Scientist: The surface our antibody Fv covers is the N-terminal stretch of a Nocardia antitoxin, the helical region after it, and a nearby loop and strand.

The target is: MAEISIRELRANLARYINDAQDGDEVIILRDGKPAAALVPLEMVEAFDAAEDEMLARTARQRLAENEPTVSMAEVIADLFGDRK

The starting binder is: VH: EVQLQESGPSLVKPSQTLSLTCSVTGDSLSSENWSWIRKFPGNKLEYMGYILDTGSTDYHPSLKSRISITRDTSKNQHYLQLSSVTTEDTATYYCANGPTYYWGEGTLVTVSA VL: DIVLTQSPATLSVTPGDSVSLSCRASQSILSNLHWYQQKSHESPRLLIKYASKLVSGIPSRFSGSGSGTDFTLSINSVETEDFGMYFCQQFVDALYTFGGGTKLEIK

Computed backbone of the complex, before any changes:
């Protein structure tokens, strides 16, 4: 993932937004330190959905006792996979 | 798709000002960066500078005292002026858009007496 | 200034060979590197963005790798249309620099 200065971002803002929507995300440096990222909106929505399912699985596990926990990778794969 | 075309004289005398025009056509690009690059004999590329849609400019430090990039938003054109040219300014001049995603065809400018 | 050093300056190959072109940066540029192809009498064409992202419409025989200071453009099974100049370009800051180029030529 590329890391760009605020000066580079300011000079090419629309291009970086379009590239992020096409899956080419960047990290924004402030004073040489990673500070923020440009990501597609779908990634934010997917993260929120995965977090909600993880909390729901934790609640189900507490009610069922002894139910095995699953990894975050498995939760994300389960949430974004085809569930027919 | 964006198309860029450079135009201007192909021969400039030493001490004169080199003036080039870049005309931009095609489907809208979401880039606000309008830039000039030149390629010297021997294939060395130099990024000369840019102008943004806001009018802000930035130039290569070695050129700052004699370069000007301007634009006419109503014509979708931007311009290069390079003053006090020498034979060392002989190069193919390209205009570009994006962070150099789209380049014009280039125009050879020879500086010669 | 960030200096990009490309090697070799010239690479002579037979069509069908696989090749790698090197670009080395004078300081870390992370993944902030683009690769361009320029054939005789043509404008540069963007091949690879962000060190490794293949541009739409570019043949899959092209690939990019590396981060930090060492970057590689690879061409699997070179075709006759691939001969020409290859440049790397950094974009860490808004005033870019380019490598000196690698000429890919027929052996």
């Amino acid at each position: 993932m590329a890391e760009i200065s605020i000066r580079e971002l300011r000079a090419n803002l629309a291009r970086y937004i379009n590239d992020a929507q096409d899956g080419d995300e960047v990290i924004i440096l402030r004073d040489g330190k990673p500070a923020a990222a440009l990501v597609p909106l779908e990634m934010v929505e997917a993260f929120d959905a995965a977090e909600d399912e993880m909390l729901a699985r934790t609640a189900r596990q507490r009610l069922a006792e002894n139910e095995p926990t699953v990894s975050m990778a498995e939760v994300i794969a389960d949430l974004f996979g085809d569930r027919k | 798709e964006v198309q860029l075309q450079e135009s201007g004289p192909s021969l400039v005398k030493p001490s004169q000002t080199l003036s080039l025009t870049c005309s931009v056509t095609g489907d809208s690009l979401s880039s606000e960066n309008w830039s000039w690059i030149r390629k010297f004999p021997g294939n060395k590329l130099e990024y000369m500078g840019y102008i943004l849609d806001t009018g802000s400019t930035d130039y290569h430090p070695s050129l700052k005292s004699r370069i000007s990039i301007t634009r006419d938003t109503s014509k979708n054109q931007h311009y290069l002026q390079l003053s006090s040219v020498t034979t060392e300014d002989t190069a193919t001049y390209y205009c570009a858009n994006g962070p150099t995603y789209y380049w014009g065809e280039g125009t050879l400018v020879t500086v010669s007496a | 200034d960030i200096v990009l050093t490309q090697s070799p300056a010239t690479l002579s190959v037979t069509p069908g060979d696989s090749v790698s072109l090197s670009c080395r940066a004078s300081q870390s540029i992370l993944s902030n590197l683009h690769w361009y192809q320029q054939k005789s009498h043509e404008s540069p064409r963007l091949l690879i963005k962000y060190a490794s992202k293949l541009v739409s419409g570019i043949p899959s025989r092209f690939s990019g790798s590396g981060s930090g200071t060492d970057f590689t453009l690879s061409i699997n099974s070179v075709e006759t249309e691939d001969f020409g100049m290859y440049f790397c370009q950094q974009f860490v800051d808004a005033l870019y620099t380019f490598g000196g180029g690698t000429k890919l030529e027929i052996k």

Colleague: We call the binder's heavy and light chains HC and LC, each numbered sequentially. Every step is compared with the parent sequence, the best design so far. All structures and outcomes here are computed predictions, untested by experiment.

Scientist: True or false: LC Tyr50Pro alters binding very little.

Colleague: False; predicted binding deteriorates. This CDR-L2 tyrosine lies against target Ala2, Tyr16, Asp19, Asp24 and Val26, and hydrogen-bonds to Asp19. The variant has no reliable pose, but proline presumably cannot replace that broad ring and its hydroxyl.

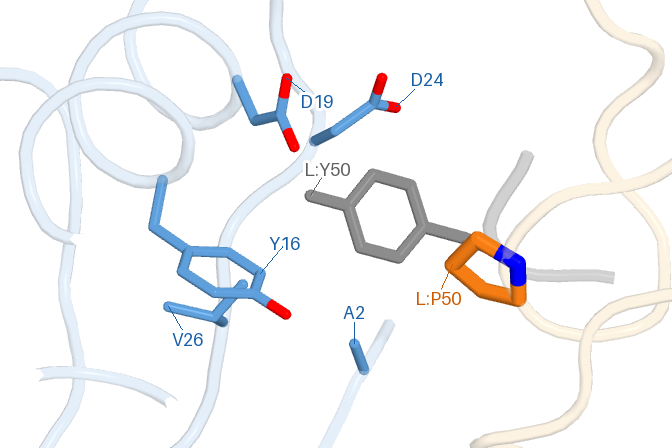
LC Tyr50Pro, old side chain gray and new orange, with target Ala2, Tyr16, Asp19, Asp24 and Val26 in blue. Dashes in these pictures mark polar contacts in a single prediction; the discussion ignores those that don't recur across predictions.

Scientist: If we make HC Asn33Tyr, do we lose affinity?

Colleague: Yes, predicted affinity falls. This CDR-H1 asparagine just brushes target Ala11 and Asn12. Tyrosine may be too bulky there, though its placement is uncertain.

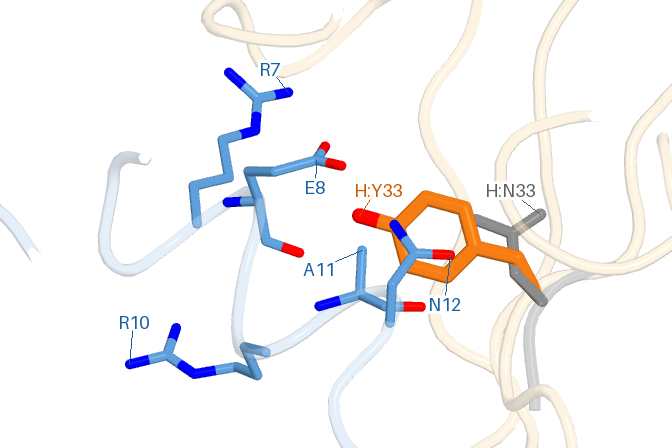
HC Asn33Tyr overlaid on the parent pose, near target Ala11 and Asn12.

Scientist: Does HC Ser31Gly + HC Pro99Ala + LC Asn32Phe + LC Val55Glu weaken the interaction?

Colleague: Yes, the modelled interaction weakens greatly. In the parent sequence, HC Pro99 rests on target Asn12 and Arg15, and LC Asn32 hydrogen-bonds to the target's Glu3 backbone, which a phenylalanine side chain cannot do. The other two positions make little contact. Without a dependable pose, no single change takes the blame.

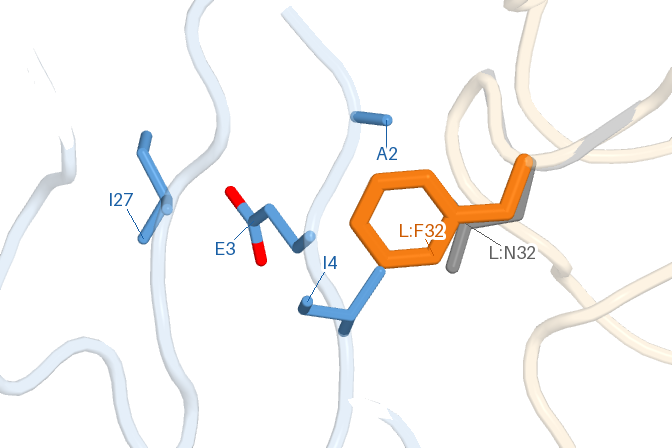
LC Asn32Phe overlaid on the parent pose, near target Ala2, Glu3 and Ile4.

Scientist: If HC Ser31Asp + HC Asn33Phe + HC Tyr50Ile + HC Tyr102Ala were the only differences, would binding remain the same?

Colleague: No, it is predicted to decrease. HC Tyr50 sits against target Ala11, while the others only graze the target. Losing that ring or adding one at HC position 33 might hurt, but the new geometry is unresolved.

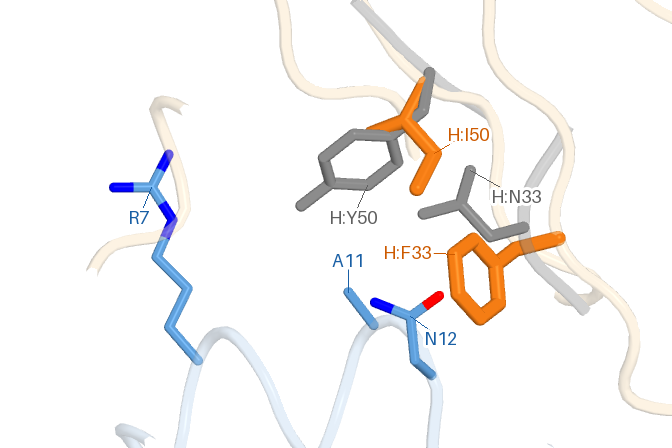
HC Asn33Phe + HC Tyr50Ile overlaid on the parent pose, near target Arg7, Ala11 and Asn12.

Scientist: HC Leu52Ile: keep or toss, binding-wise?

Colleague: Keep; predicted binding improves, and this becomes the parent sequence. Both CDR-H2 side chains touch target Ala11, and isoleucine's earlier branching may fit better. Elsewhere, the HC Gly98 backbone gains a hydrogen bond to target Arg15, while HC Pro99 leaves that arginine. LC Val92 loses its backbone bond to target Ser5, and LC Asp93 its salt bridge to target Arg7, so contacts alone don't explain the gain.

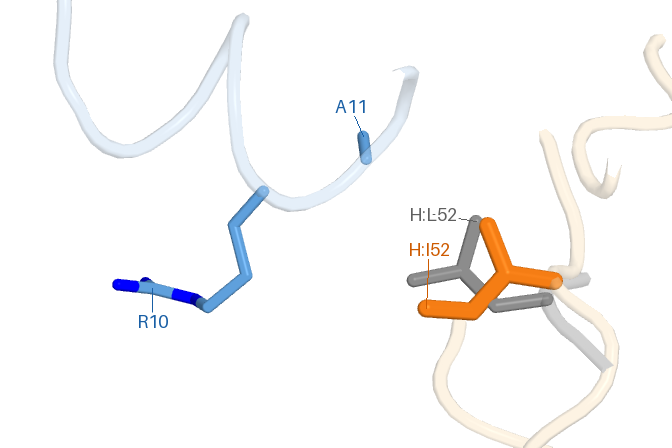
HC Leu52Ile beside target Arg10 and Ala11.

Scientist: True or false: LC Tyr96Asp makes little difference to binding.

Colleague: False; computed binding deteriorates. This CDR-L3 tyrosine hydrogen-bonds to target Glu8 and Asn12. Aspartate instead puts a negative charge near Glu8, and the likely repulsion and lost bonds seem to outweigh a new salt bridge between LC Lys53 and target Asp24.

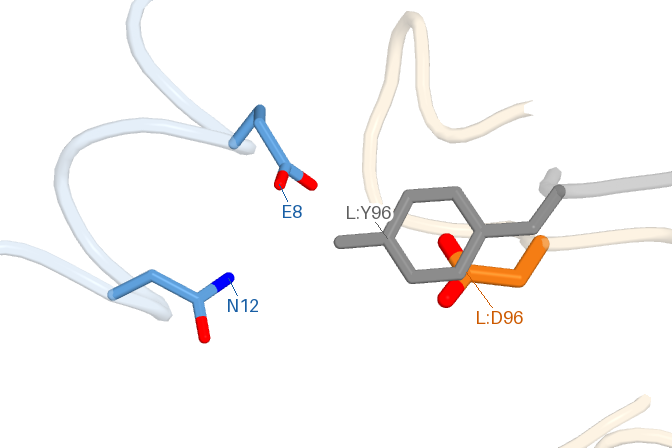
LC Tyr96Asp beside target Glu8 and Asn12.

Scientist: With LC Lys49Asn + LC Tyr50Met, do we lose affinity?

Colleague: Yes, predicted affinity falls sharply. LC Lys49, a framework residue, forms salt bridges with target Asp19 and Asp24, and LC Tyr50 covers the same acidic patch. No trustworthy pose emerges, but removing both charge and ring plausibly undoes that pairing.

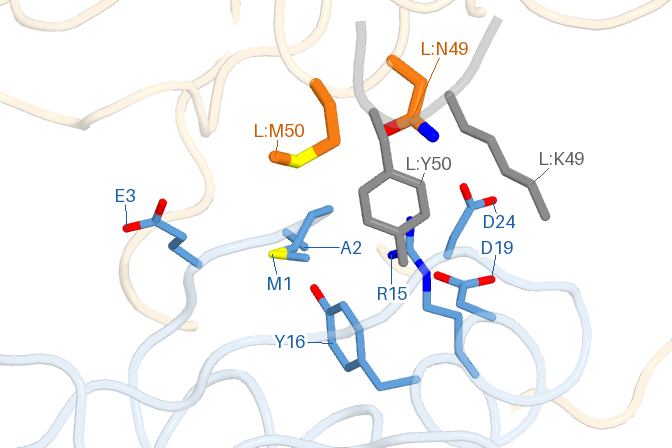
LC Lys49Asn + LC Tyr50Met near target Tyr16, Asp19 and Asp24.

Scientist: Does LC Val92Trp + LC Ala94Ser weaken the interaction?

Colleague: No, the modelled interaction tightens, and both CDR-L3 changes carry forward. Valine hardly reaches target Ser5, whereas tryptophan lies against target Leu29. Serine, like alanine, only skims target Arg7, and LC Lys49 adds packing against target Asp24. Covering the hydrophobic leucine may help, though neither change is tested alone.

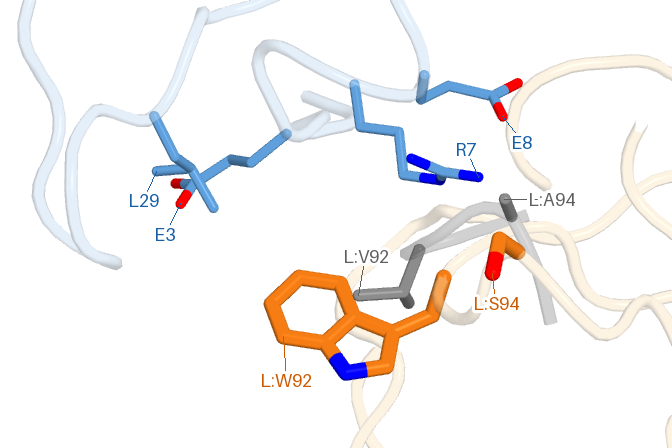
LC Val92Trp + LC Ala94Ser near target Arg7, Glu8 and Leu29.

Scientist: If HC Gly98Lys were the only difference from the parent sequence, would binding remain the same?

Colleague: No, it is predicted to decrease greatly. This CDR-H3 position keeps its backbone bond to target Arg15 and adds packing there. HC Glu32 gains contact with target Leu13, while LC Lys49 loses its packing against target Asp24. The contacts don't explain so large a drop; strain within the present loop is one possibility.

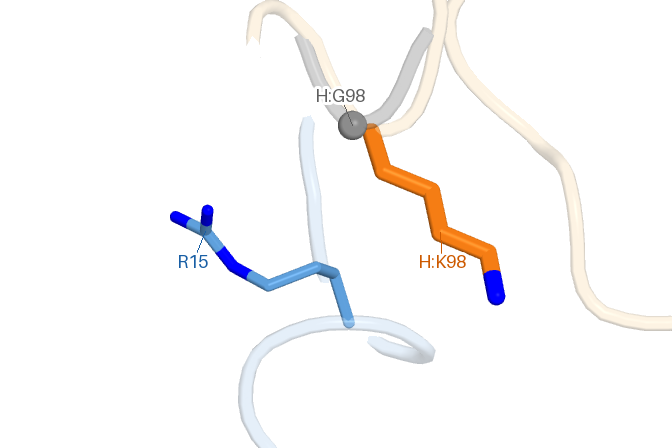
HC Gly98Lys beside target Arg15.

Scientist: LC Leu30Glu + LC Tyr96Phe: keep or toss?

Colleague: Toss; predicted binding worsens severely, with no settled pose. LC Leu30 touches target Glu3, where glutamate could be repelled, and phenylalanine lacks the hydroxyl that LC Tyr96 offers target Glu8. Either or both could matter.

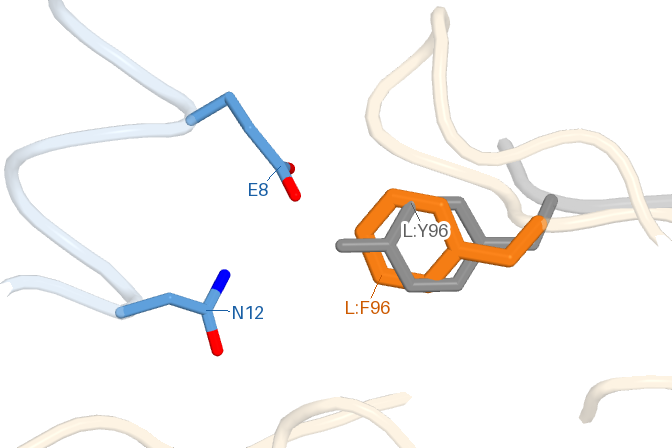
LC Tyr96Phe overlaid on the parent pose, near target Glu8 and Asn12.

Scientist: True or false: HC Tyr101Arg + LC Phe91Tyr hardly affects binding.

Colleague: False; computed binding deteriorates sharply. HC Tyr101 lies against target Arg15 and hydrogen-bonds to Asp19, while LC Phe91 meets target Ala2 and Ile4. The new arrangement is uncertain, but arginine may repel Arg15, and an added hydroxyl may suit the nonpolar patch poorly.

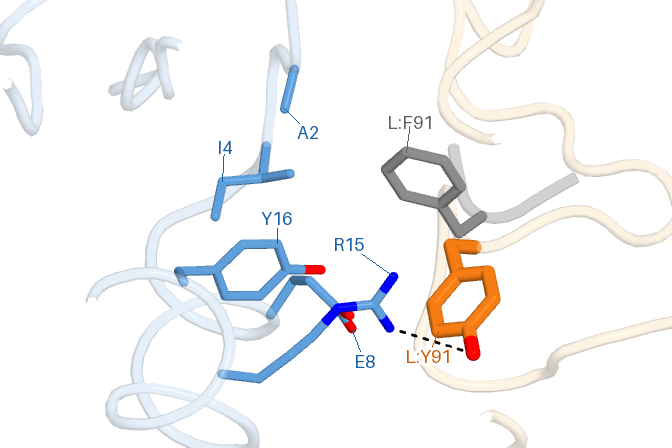
LC Phe91Tyr near target Ala2, Ile4 and Tyr16.

Scientist: If we make HC Gly98Gln, do we lose affinity?

Colleague: Yes, predicted affinity falls steeply. Glycine bonds to target Arg15 through its backbone, and glutamine cannot be placed reliably. Since glutamine is neutral, the trouble in this version of the loop may be size or flexibility more than charge.

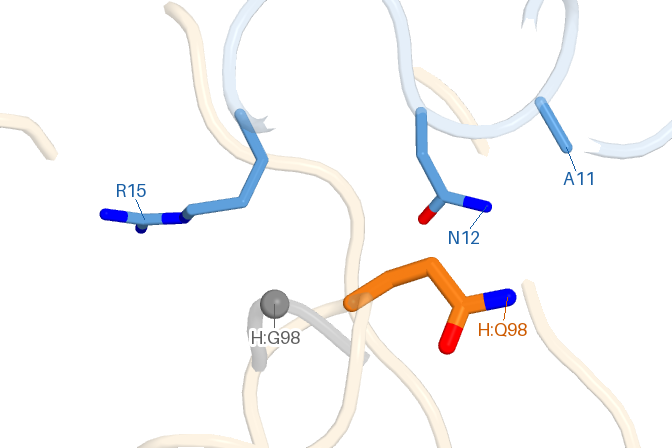
HC Gly98Gln near target Ala11, Asn12 and Arg15.

Scientist: Does HC Ile52Thr + HC Tyr101Arg + LC Ser31His + LC Ser94Glu weaken the interaction?

Colleague: Yes, the modelled interaction is far weaker, and its pose doubtful. Both serines make only glancing contact, but HC Ile52 covers target Ala11, and HC Tyr101 engages target Arg15 and Asp19. HC Tyr101Arg again accompanies a large loss, which is suggestive without isolating it.

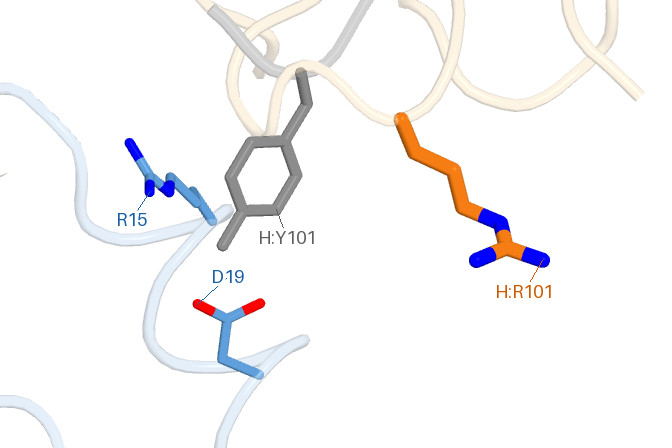
HC Tyr101Arg beside target Arg15 and Asp19.

Scientist: With LC Asn32Phe as the only difference, would binding remain the same?

Colleague: No, it is expected to decrease greatly. This CDR-L1 asparagine hydrogen-bonds to the target's Glu3 backbone. No clear pose results, but a bulky nonpolar ring probably sacrifices that bond and crowds the target's N-terminal stretch.

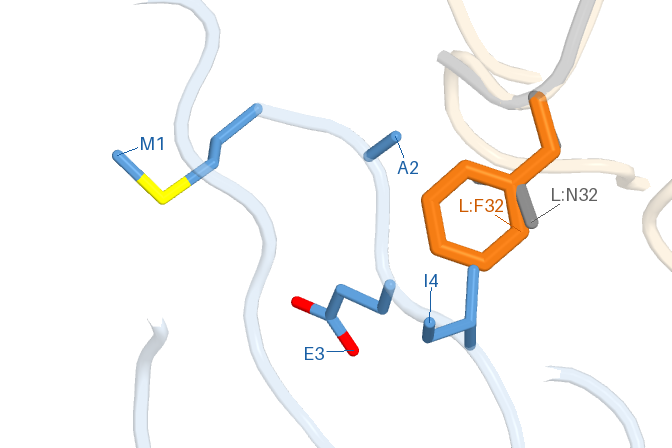
LC Asn32Phe overlaid on the parent pose, near target Met1, Ala2, Glu3 and Ile4.

Scientist: HC Ile52Phe + HC Pro99Gln + LC Asn32Met + LC Tyr50Phe: keep or toss?

Colleague: Toss; predicted binding is much worse. The HC changes replace residues resting on target Ala11 and Asn12, and the LC changes remove groups that hydrogen-bond to target Glu3 and Asp19. The variant cannot be positioned with confidence, and the effects are inseparable.

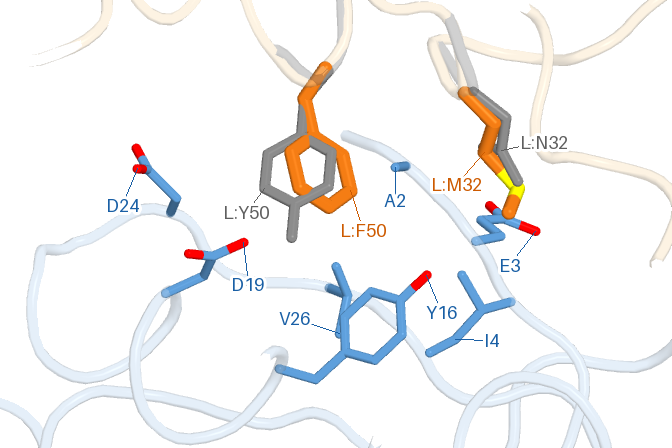
LC Asn32Met + LC Tyr50Phe overlaid on the parent pose, near target Glu3, Tyr16 and Asp19.

Scientist: True or false: LC Ser31Tyr leaves binding about the same.

Colleague: False; predicted binding deteriorates. Tyrosine presses against target Met1 and Ala2, which serine only brushes. However, LC Trp92 loses its packing against target Leu29, as does LC Lys49 against target Asp24, so the local gain apparently costs more elsewhere.

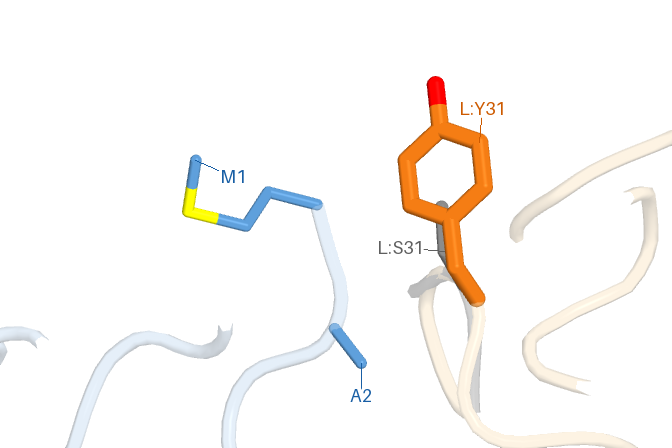
LC Ser31Tyr beside target Met1 and Ala2.

Scientist: If we make HC Ser31Gly + HC Gly98Lys + HC Pro99Gly + LC Leu30Ser, do we lose affinity?

Colleague: No, we gain predicted affinity, and all four carry forward. HC Lys98 keeps the backbone bond to target Arg15 and adds packing. HC Gly99 makes a backbone hydrogen bond to target Asn12, where proline only packs. LC Ser30 still touches target Glu3 and adds a bond to the Met1 backbone, while LC Ser94 settles against target Arg7 and Glu8. In exchange, HC position 31 leaves target Arg15, HC Asn33 loses a hydrogen bond to target Asn12, and LC Lys49 loses packing against target Asp24. HC Gly98Lys alone is strongly unfavorable, so perhaps the neighboring glycine lets the loop accommodate it, though no single change can be credited.

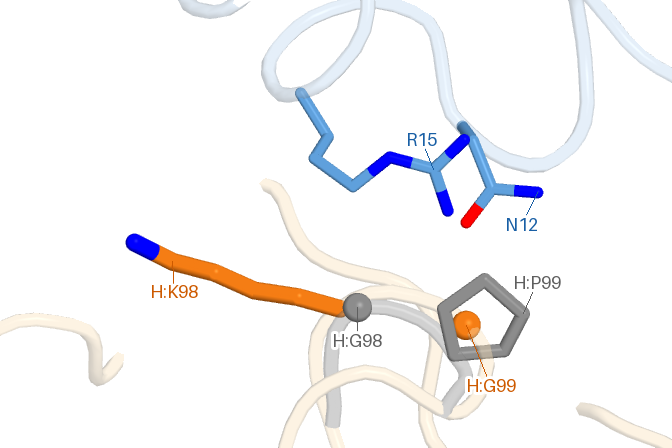
HC Gly98Lys + HC Pro99Gly beside target Asn12 and Arg15.

Scientist: Which design is best overall?

Colleague: That one, with a confidently modelled interface and predicted binding far better than at the start.

Its sequence is: VH: EVQLQESGPSLVKPSQTLSLTCSVTGDSLSGENWSWIRKFPGNKLEYMGYIIDTGSTDYHPSLKSRISITRDTSKNQHYLQLSSVTTEDTATYYCANKGTYYWGEGTLVTVSA VL: DIVLTQSPATLSVTPGDSVSLSCRASQSISSNLHWYQQKSHESPRLLIKYASKLVSGIPSRFSGSGSGTDFTLSINSVETEDFGMYFCQQFWDSLYTFGGGTKLEIK

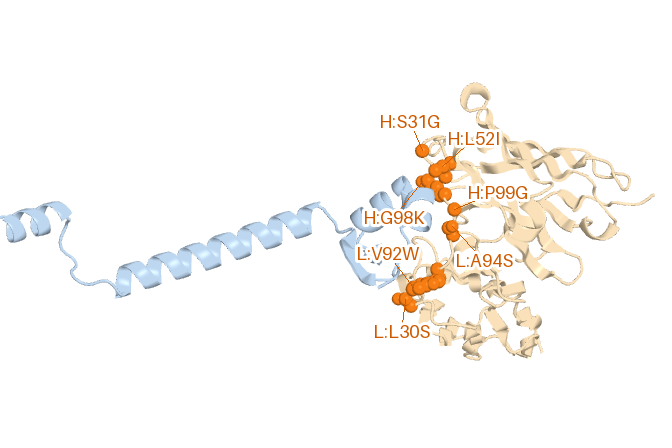
The whole final complex, target pale blue and binder pale orange, with side chains that differ from the start as orange spheres.

Scientist: What does this target want from a binder?

Colleague: Around target Asp19 and Asp24, the predictions favor a positive charge at LC Lys49 and tyrosines at LC 50 and HC 101. They favor polar partners elsewhere: LC Ser30 and LC Asn32 for the target's N-terminal backbone, LC Tyr96 for target Glu8 and Asn12, and HC Asp58 for target Arg7. Nonpolar packing comes from LC Phe91 on target Ala2 and Ile4, LC Trp92 on target Leu29, and HC Tyr50 and HC Ile52 on target Ala11.

They disfavor an acid at LC 96, removing the LC Tyr50 ring, and aromatic bulk at LC 31, LC 32 or HC 33. A long side chain at HC 98 is disfavored beside HC Pro99, yet lysine there belongs to the favored combination containing HC Gly99, so those positions are best judged together.